Student: The target is a DUF3263 domain-containing protein from Gordonia.

Target sequence: MTVHQLRPNNERRNLPADNQTTPLDFLAQWYRHGGGSDQEIFETFGITSREYFSHILETLDDEHSDFSVATVAAIRSVARRRLWLAS

Starting nanobody: QVQLVESGGGSVQAGGSLRLSCAASGTISSIALMGWFRQAPGKEREGVAALDVATGDPYYADSVKGRFTVSLDNAKNTVYLQMNSLKPEDTALYYCAALLKGSDSIDRDSPNNYWGQGTQVTVSA

Folding the sequences together gives this model.
Amino acid sequence: MTVHQLRPNNERRNLPADNQTTPLDFLAQWYRHGGGSDQEIFETFGITSREYFSHILETLDDEHSDFSVATVAAIRSVARRRLWLAS
Amino acid sequence: QVQLVESGGGSVQAGGSLRLSCAASGTISSIALMGWFRQAPGKEREGVAALDVATGDPYYADSVKGRFTVSLDNAKNTVYLQMNSLKPEDTALYYCAALLKGSDSIDRDSPNNYWGQGTQVTVSA
């Protein structure tokens, strides 16, 4: 049996409910790299980086069961710094 | 309340360097980010650099990467913008800004965001 090699993003697409990459799942993958490019965000979600990172900050406090406190803090920091540039 | 005082602006020839300073006072423990914006005549204000006060992690606009460095002196509660290899296009009024821990972005709630009065940088060809 050959195991299919998945990209890190693709592993999260196998969530039972909808097989979609959520905005938070995307940033959990990319926060160490600065949050993904404006182009990657637009191609993935169809919205601007300003809209994307605003959404992250609006929802982050409500969606923290899957992440450590340190990871949540790091994600918040990236979103805030990205919004500074998009201001 | 936070007060921000900029200094270090001036005139310089293209290729030159300037260092801007922004001294913060007041309830500085409430600050999440500090950094710099700029506005040239006839243009929209744009973010230049931001620094996470707790971690020191910076972010830069693509137009200044490799030329500008933002840094923090914790002992003095002062953020610096070292500007090297200056171009005429860098001519602008530079503002220091602070984002409080309770805010999502600098361009939102004015009670939770603070701005300096600005310092002029002029780069001649």

All structures and shifts in binding here are computed, not measured.

Which direction does the predicted affinity move with the binder change R108L, numbering each chain sequentially?

Tutor: Upward. Neither side chain at this CDR3 position holds a steady contact with the target, so the benefit seems indirect. Binder F37 and A50 now rest against target L85, and binder Y59 gains a hydrogen bond to target R82, while binder W36 and A49 lose their backbone hydrogen bonds to target W84. This design becomes the reference.

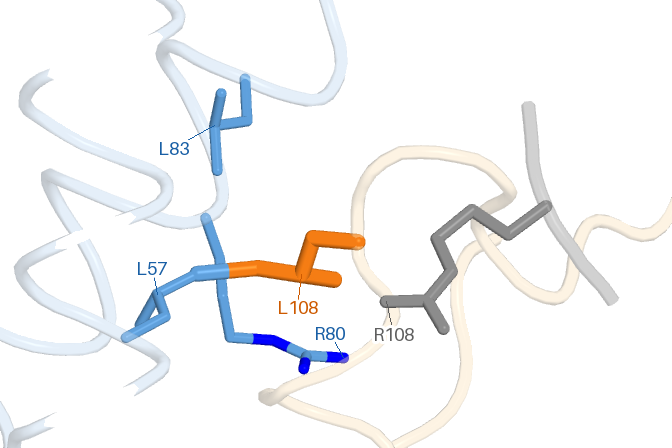
R108L near target L57, R80 and L83, with the old binder laid onto the new pose, the old side chain gray, the new one orange and target residues blue. Throughout, dashed lines are the polar contacts of just the one model drawn; some don't hold up in repeat predictions, and the text doesn't count them.

Student: With G35T, would you expect a stronger or weaker binder?

Tutor: Much weaker, by the prediction. G35 in CDR1 only grazes target W84, and with threonine the model finds no reliable way to place the binder. Glycine has no side chain, so it may leave room for the tryptophan that a branched residue takes away.

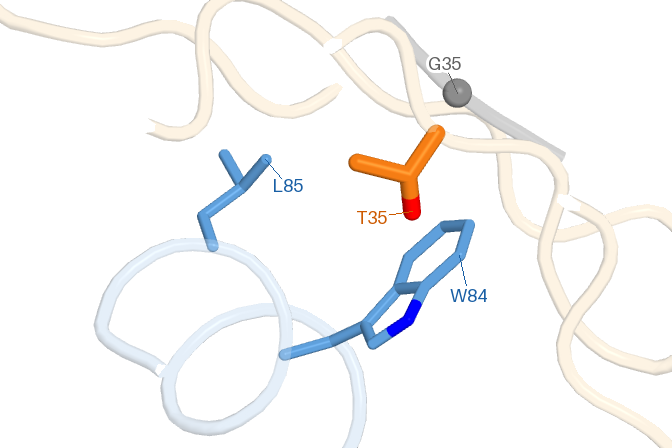
G35T laid onto the earlier pose, beside target W84 and L85.

Student: In your view, does A32E push affinity up or down?

Tutor: Up, the prediction says. The CDR1 alanine hardly reaches target R80, whereas glutamate lies against it and forms a salt bridge. Binder L33 loses its packing with that arginine, but pairing opposite charges plausibly outweighs the loss. A32E joins R108L in the reference.

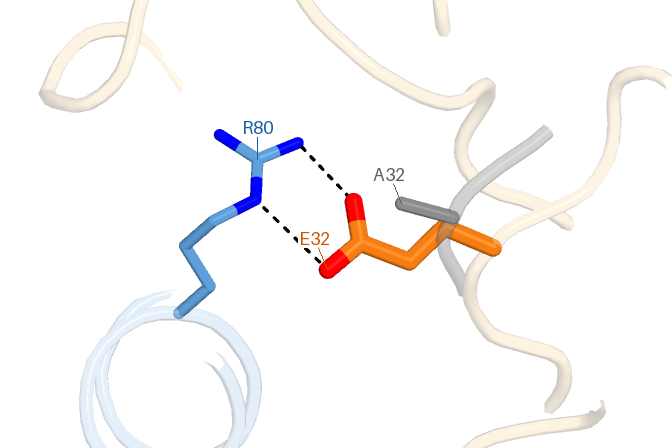
A32E beside target R80.

Student: Tell me whether N113W raises, lowers or preserves binding.

Tutor: It lowers predicted binding sharply. N113 in CDR3 forms a hydrogen bond with target W84, and the tryptophan design yields no dependable complex. Losing that bond, crowding the site with a large ring, or both could be responsible.

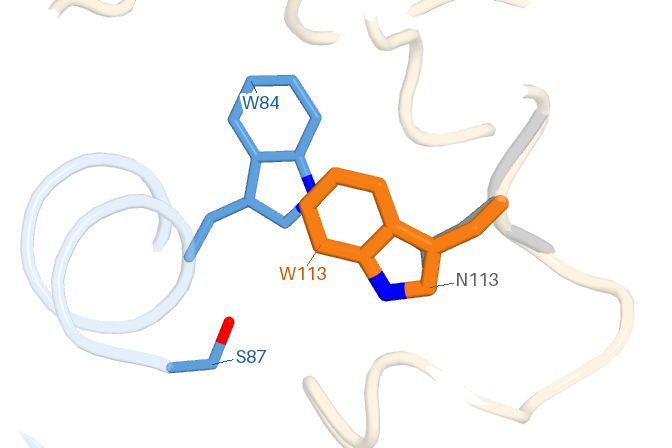
N113W laid onto the earlier pose, with target W84 and S87.

Student: Which way does affinity move with S103A?

Tutor: Nowhere; the predicted affinity stays put. The CDR3 serine only brushes target R80, and alanine makes a hydrogen bond to it through the binder backbone. Such a bond needs no hydroxyl, which may be why the serine is dispensable. The reference keeps S103.

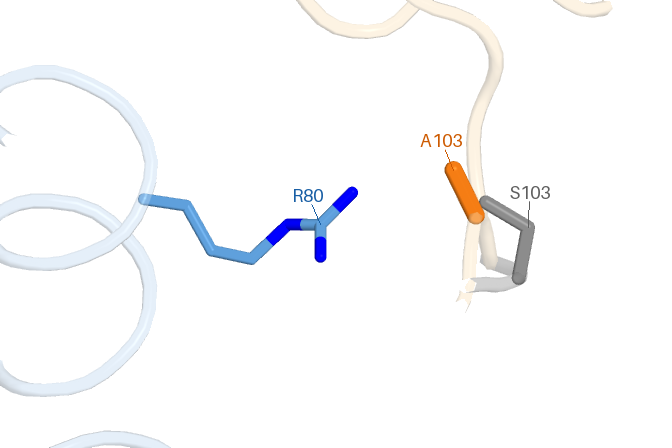
S103A next to target R80.

Student: If G35W were made, would you call the result stronger or weaker?

Tutor: Far weaker in the model. Where glycine sits lightly against target W84, tryptophan leaves the binder without a credible placement. Since modest threonine and bulky tryptophan both fail, I infer that this spot needs either the empty space or the backbone freedom that glycine offers.

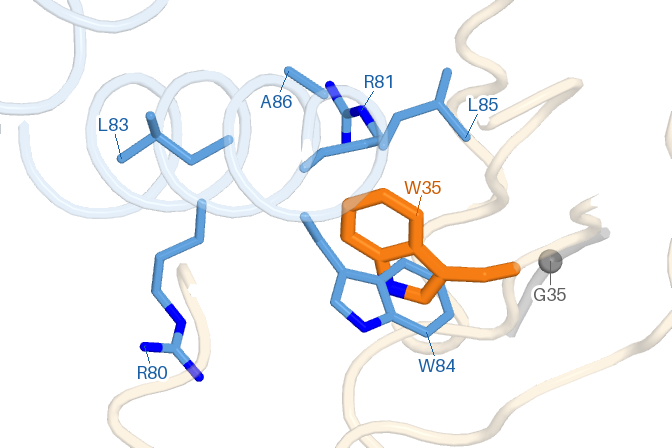
G35W laid onto the earlier pose, among target R80, R81, L83, W84, L85 and A86.

Student: Do you think D109N pushes affinity up or down?

Tutor: Neither direction, it seems from the prediction. This CDR3 position has no lasting contact with the target as aspartate or asparagine, so removing its charge apparently matters little. The change is not kept.

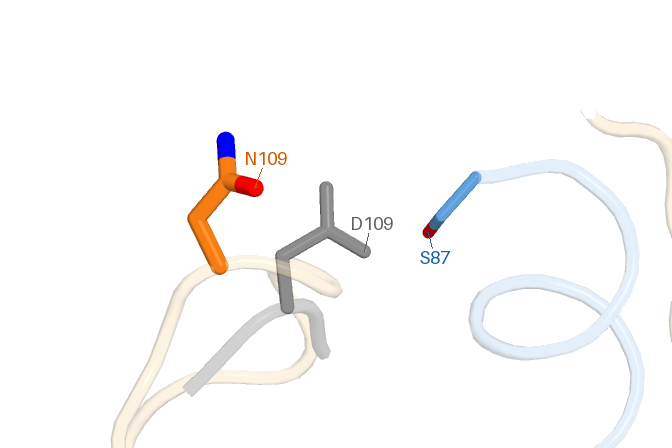
D109N with target S87.

Student: Does L51I raise, lower or preserve binding?

Tutor: It preserves computed binding. Leucine in CDR2 just skims target R81, and isoleucine makes no consistent contact. So faint a touch is probably cheap to lose. The reference retains L51.

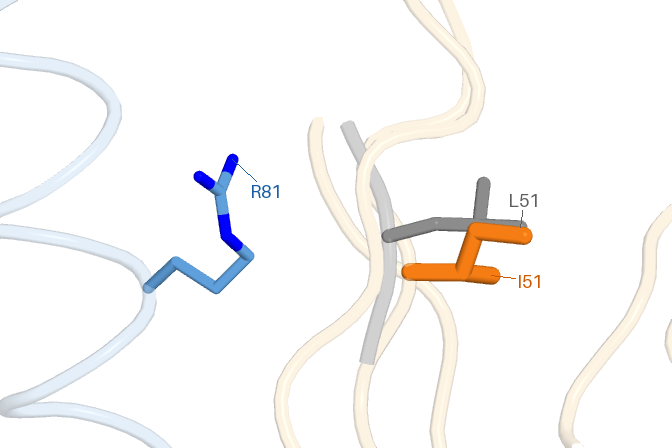
L51I near target R81.

Student: Where does affinity go with A50L?

Tutor: Downward, as modelled. The CDR2 alanine sits against target W84, and leucine reaches target R81 and L85 as well. Binder D62 also gains packing and a hydrogen bond with target D38.

However, binder E32 stops packing against target R80, binder F37 comes off target L85, and binder D52 loses its hydrogen bond to target S77. The larger side chain seems to win its own contacts by shifting the rest of the interface, so A50 stays.

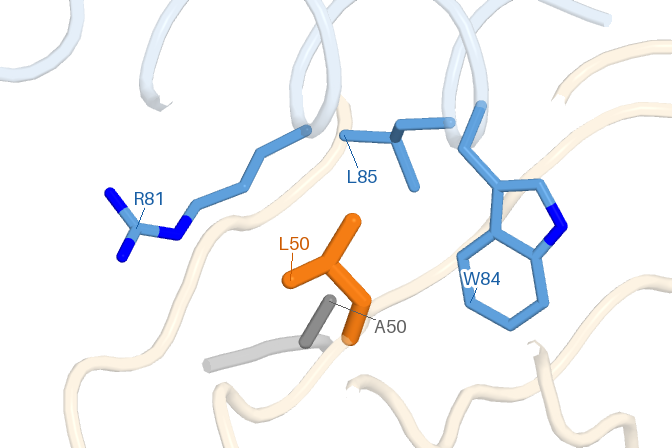
A50L with target R81, W84 and L85.

Student: Would N113Q make a stronger or weaker binder?

Tutor: Neither; it is predicted to be comparable. Glutamine keeps the hydrogen bond that asparagine makes with target W84. Set beside N113W, this suggests that the position accepts a slightly longer amide but not a bulky aromatic. The reference keeps N113.

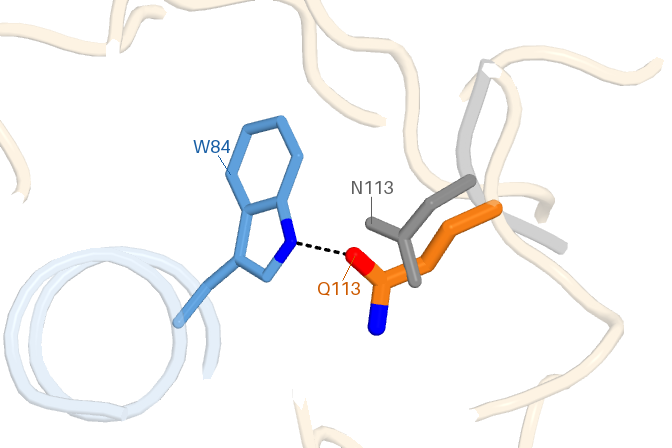
N113Q beside target W84.

Student: What is your opinion of L99V: does it push affinity up or down?

Tutor: Down, according to the prediction. Both side chains at this CDR3 position lie against target W84, so the contacts alone don't explain the drop. Valine is shorter and branches closer to the backbone, and may cover the ring less snugly. L99 remains.

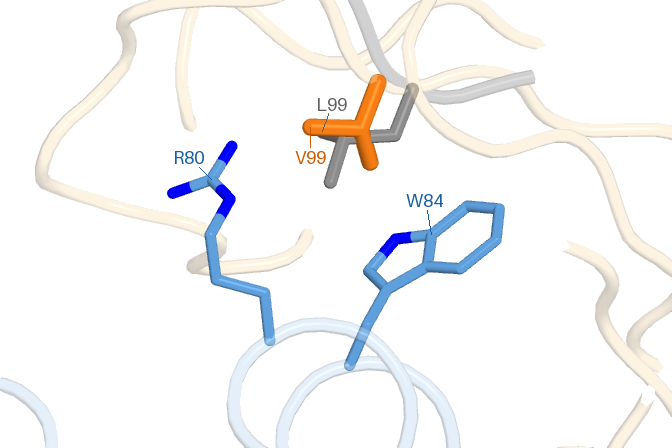
L99V with target R80 and W84.

Student: Indicate whether L100E raises, lowers or preserves binding.

Tutor: It preserves it, in the model. Leucine and glutamate alike make only glancing contact from CDR3 with target R80. Unlike binder E32, this glutamate forms no salt bridge, so merely putting an acid near the arginine seems insufficient. The reference is unchanged.

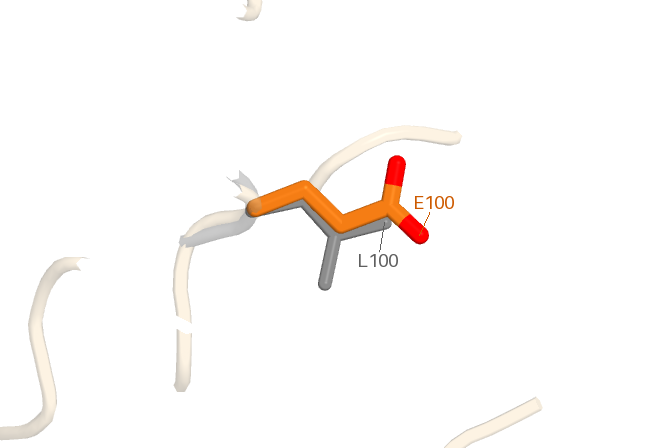
L100E, with no target residue close enough to be drawn.

Student: In which direction does D52E move affinity?

Tutor: Steeply downward, by the prediction. D52 in CDR2 makes a hydrogen bond to target S77, and with glutamate no trustworthy binding arrangement emerges. The charge is the same, so perhaps the extra carbon carries the acid to a place where it cannot be accommodated.

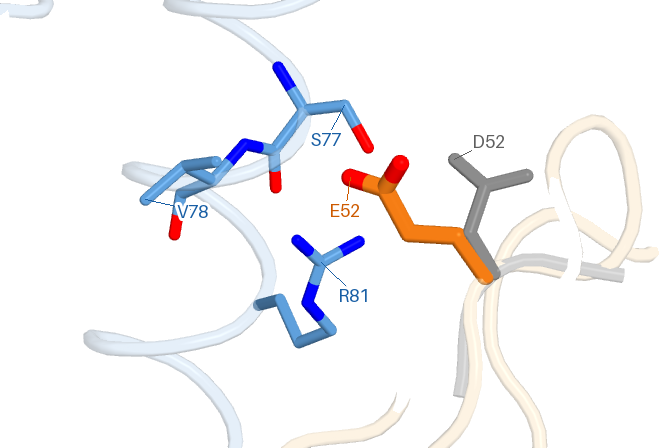
D52E laid onto the earlier pose, near target S77, V78 and R81.

Student: If L108E were made, would the binder be stronger or weaker?

Tutor: Neither; expected binding is much as before. In the current reference, binder L108 leans on target S87, which glutamate scarcely touches. That contact seems to count for little, and the earlier gain from R108L may owe more to removing arginine than to adding leucine. L108 is carried forward.

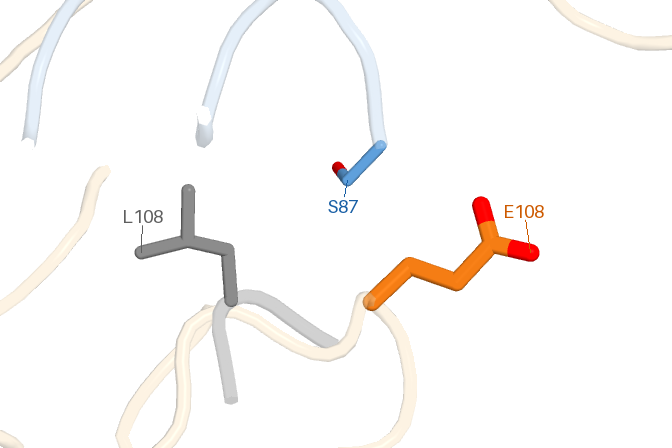
L108E by target S87, with the old binder laid onto the new pose.

Student: Would you say D52F pushes affinity up or down?

Tutor: Up, as predicted. Phenylalanine gives up the hydrogen bond to target S77 and instead presses against both S77 and R81. Binder D57 gains a salt bridge to target R81, binder A50 packs against that arginine too, and binder G47 forms a backbone-to-backbone hydrogen bond with target L85. Binder E32 loses its packing with target R80 but keeps the salt bridge.

A flat ring suits the long side chain of arginine. Given D52E, the position seems to accept extra size when it brings a packing surface rather than a displaced charge. D52F enters the reference.

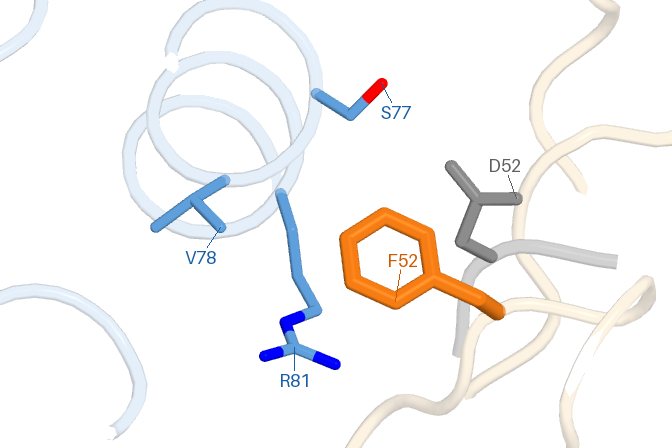
D52F with target S77, V78 and R81.

Student: Is binding raised, lowered or preserved by P58Q?

Tutor: Greatly lowered, in the prediction. The CDR2 proline has only marginal contact with target R81, yet the glutamine design cannot be placed with confidence. That contact hardly explains the loss. Proline's rigid backbone may hold its binder neighbours, D57 and Y59, in position against the target.

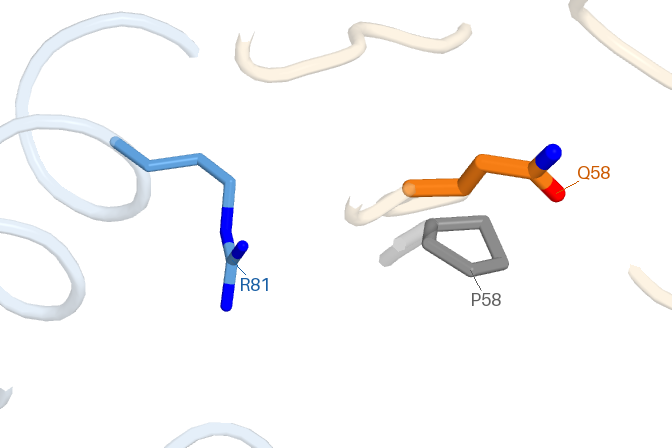
P58Q near target R81.

Student: Which way does K101P take affinity?

Tutor: Nowhere much, as computed. The CDR3 lysine has no stable contact, and proline only grazes target R80. Binder D104 also comes close to the like-charged target D61, with no evident net cost. The reference keeps K101.

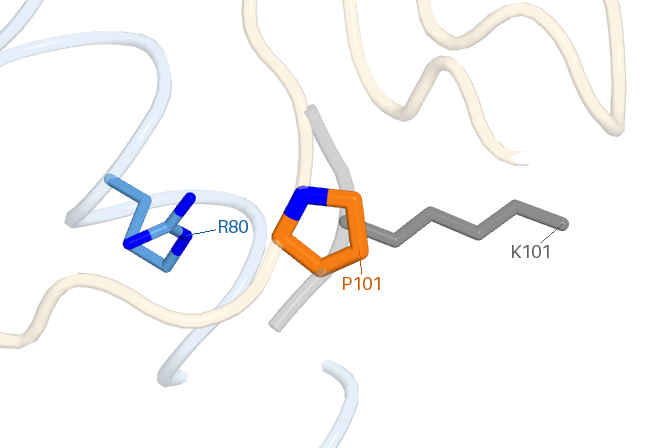
K101P near target R80.

Student: Which design is best overall?

Tutor: The one carrying A32E+D52F+R108L. It is predicted to bind far better than the starting nanobody, and its interface is modelled with confidence.

Final sequence: QVQLVESGGGSVQAGGSLRLSCAASGTISSIELMGWFRQAPGKEREGVAALFVATGDPYYADSVKGRFTVSLDNAKNTVYLQMNSLKPEDTALYYCAALLKGSDSIDLDSPNNYWGQGTQVTVSA

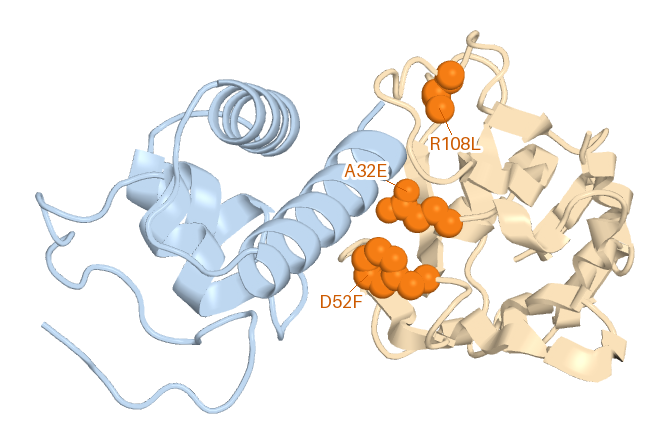
The whole final complex, with the target pale blue, the binder pale orange and the side chains of A32E+D52F+R108L as orange spheres.

Student: What does this target want from a binder?

Tutor: The predictions favor a close fit along the target helix from S77 to L85. Target W84 is surrounded by the nonpolar binder residues L33, F37, A50, A97, L99 and I106, with an amide at binder position 113 supplying a hydrogen bond. Binder Y59 spans target G34, R81, R82 and L85, though no change tests its importance.

For the target's arginines, they favor well-placed acids and aromatic packing: binder E32 pairs with target R80, while binder D57 and F52 engage target R81. At binder position 108, leucine is preferred to arginine, and glutamate does about as well as leucine.

They also favor keeping binder G35 and A50 small, proline at 58 and leucine at 99. Avoid added bulk around target W84, and don't assume that a conservative change such as D52E or L99V is safe. The changes tried at binder positions 51, 100, 101, 103 and 109 make little difference to predicted binding.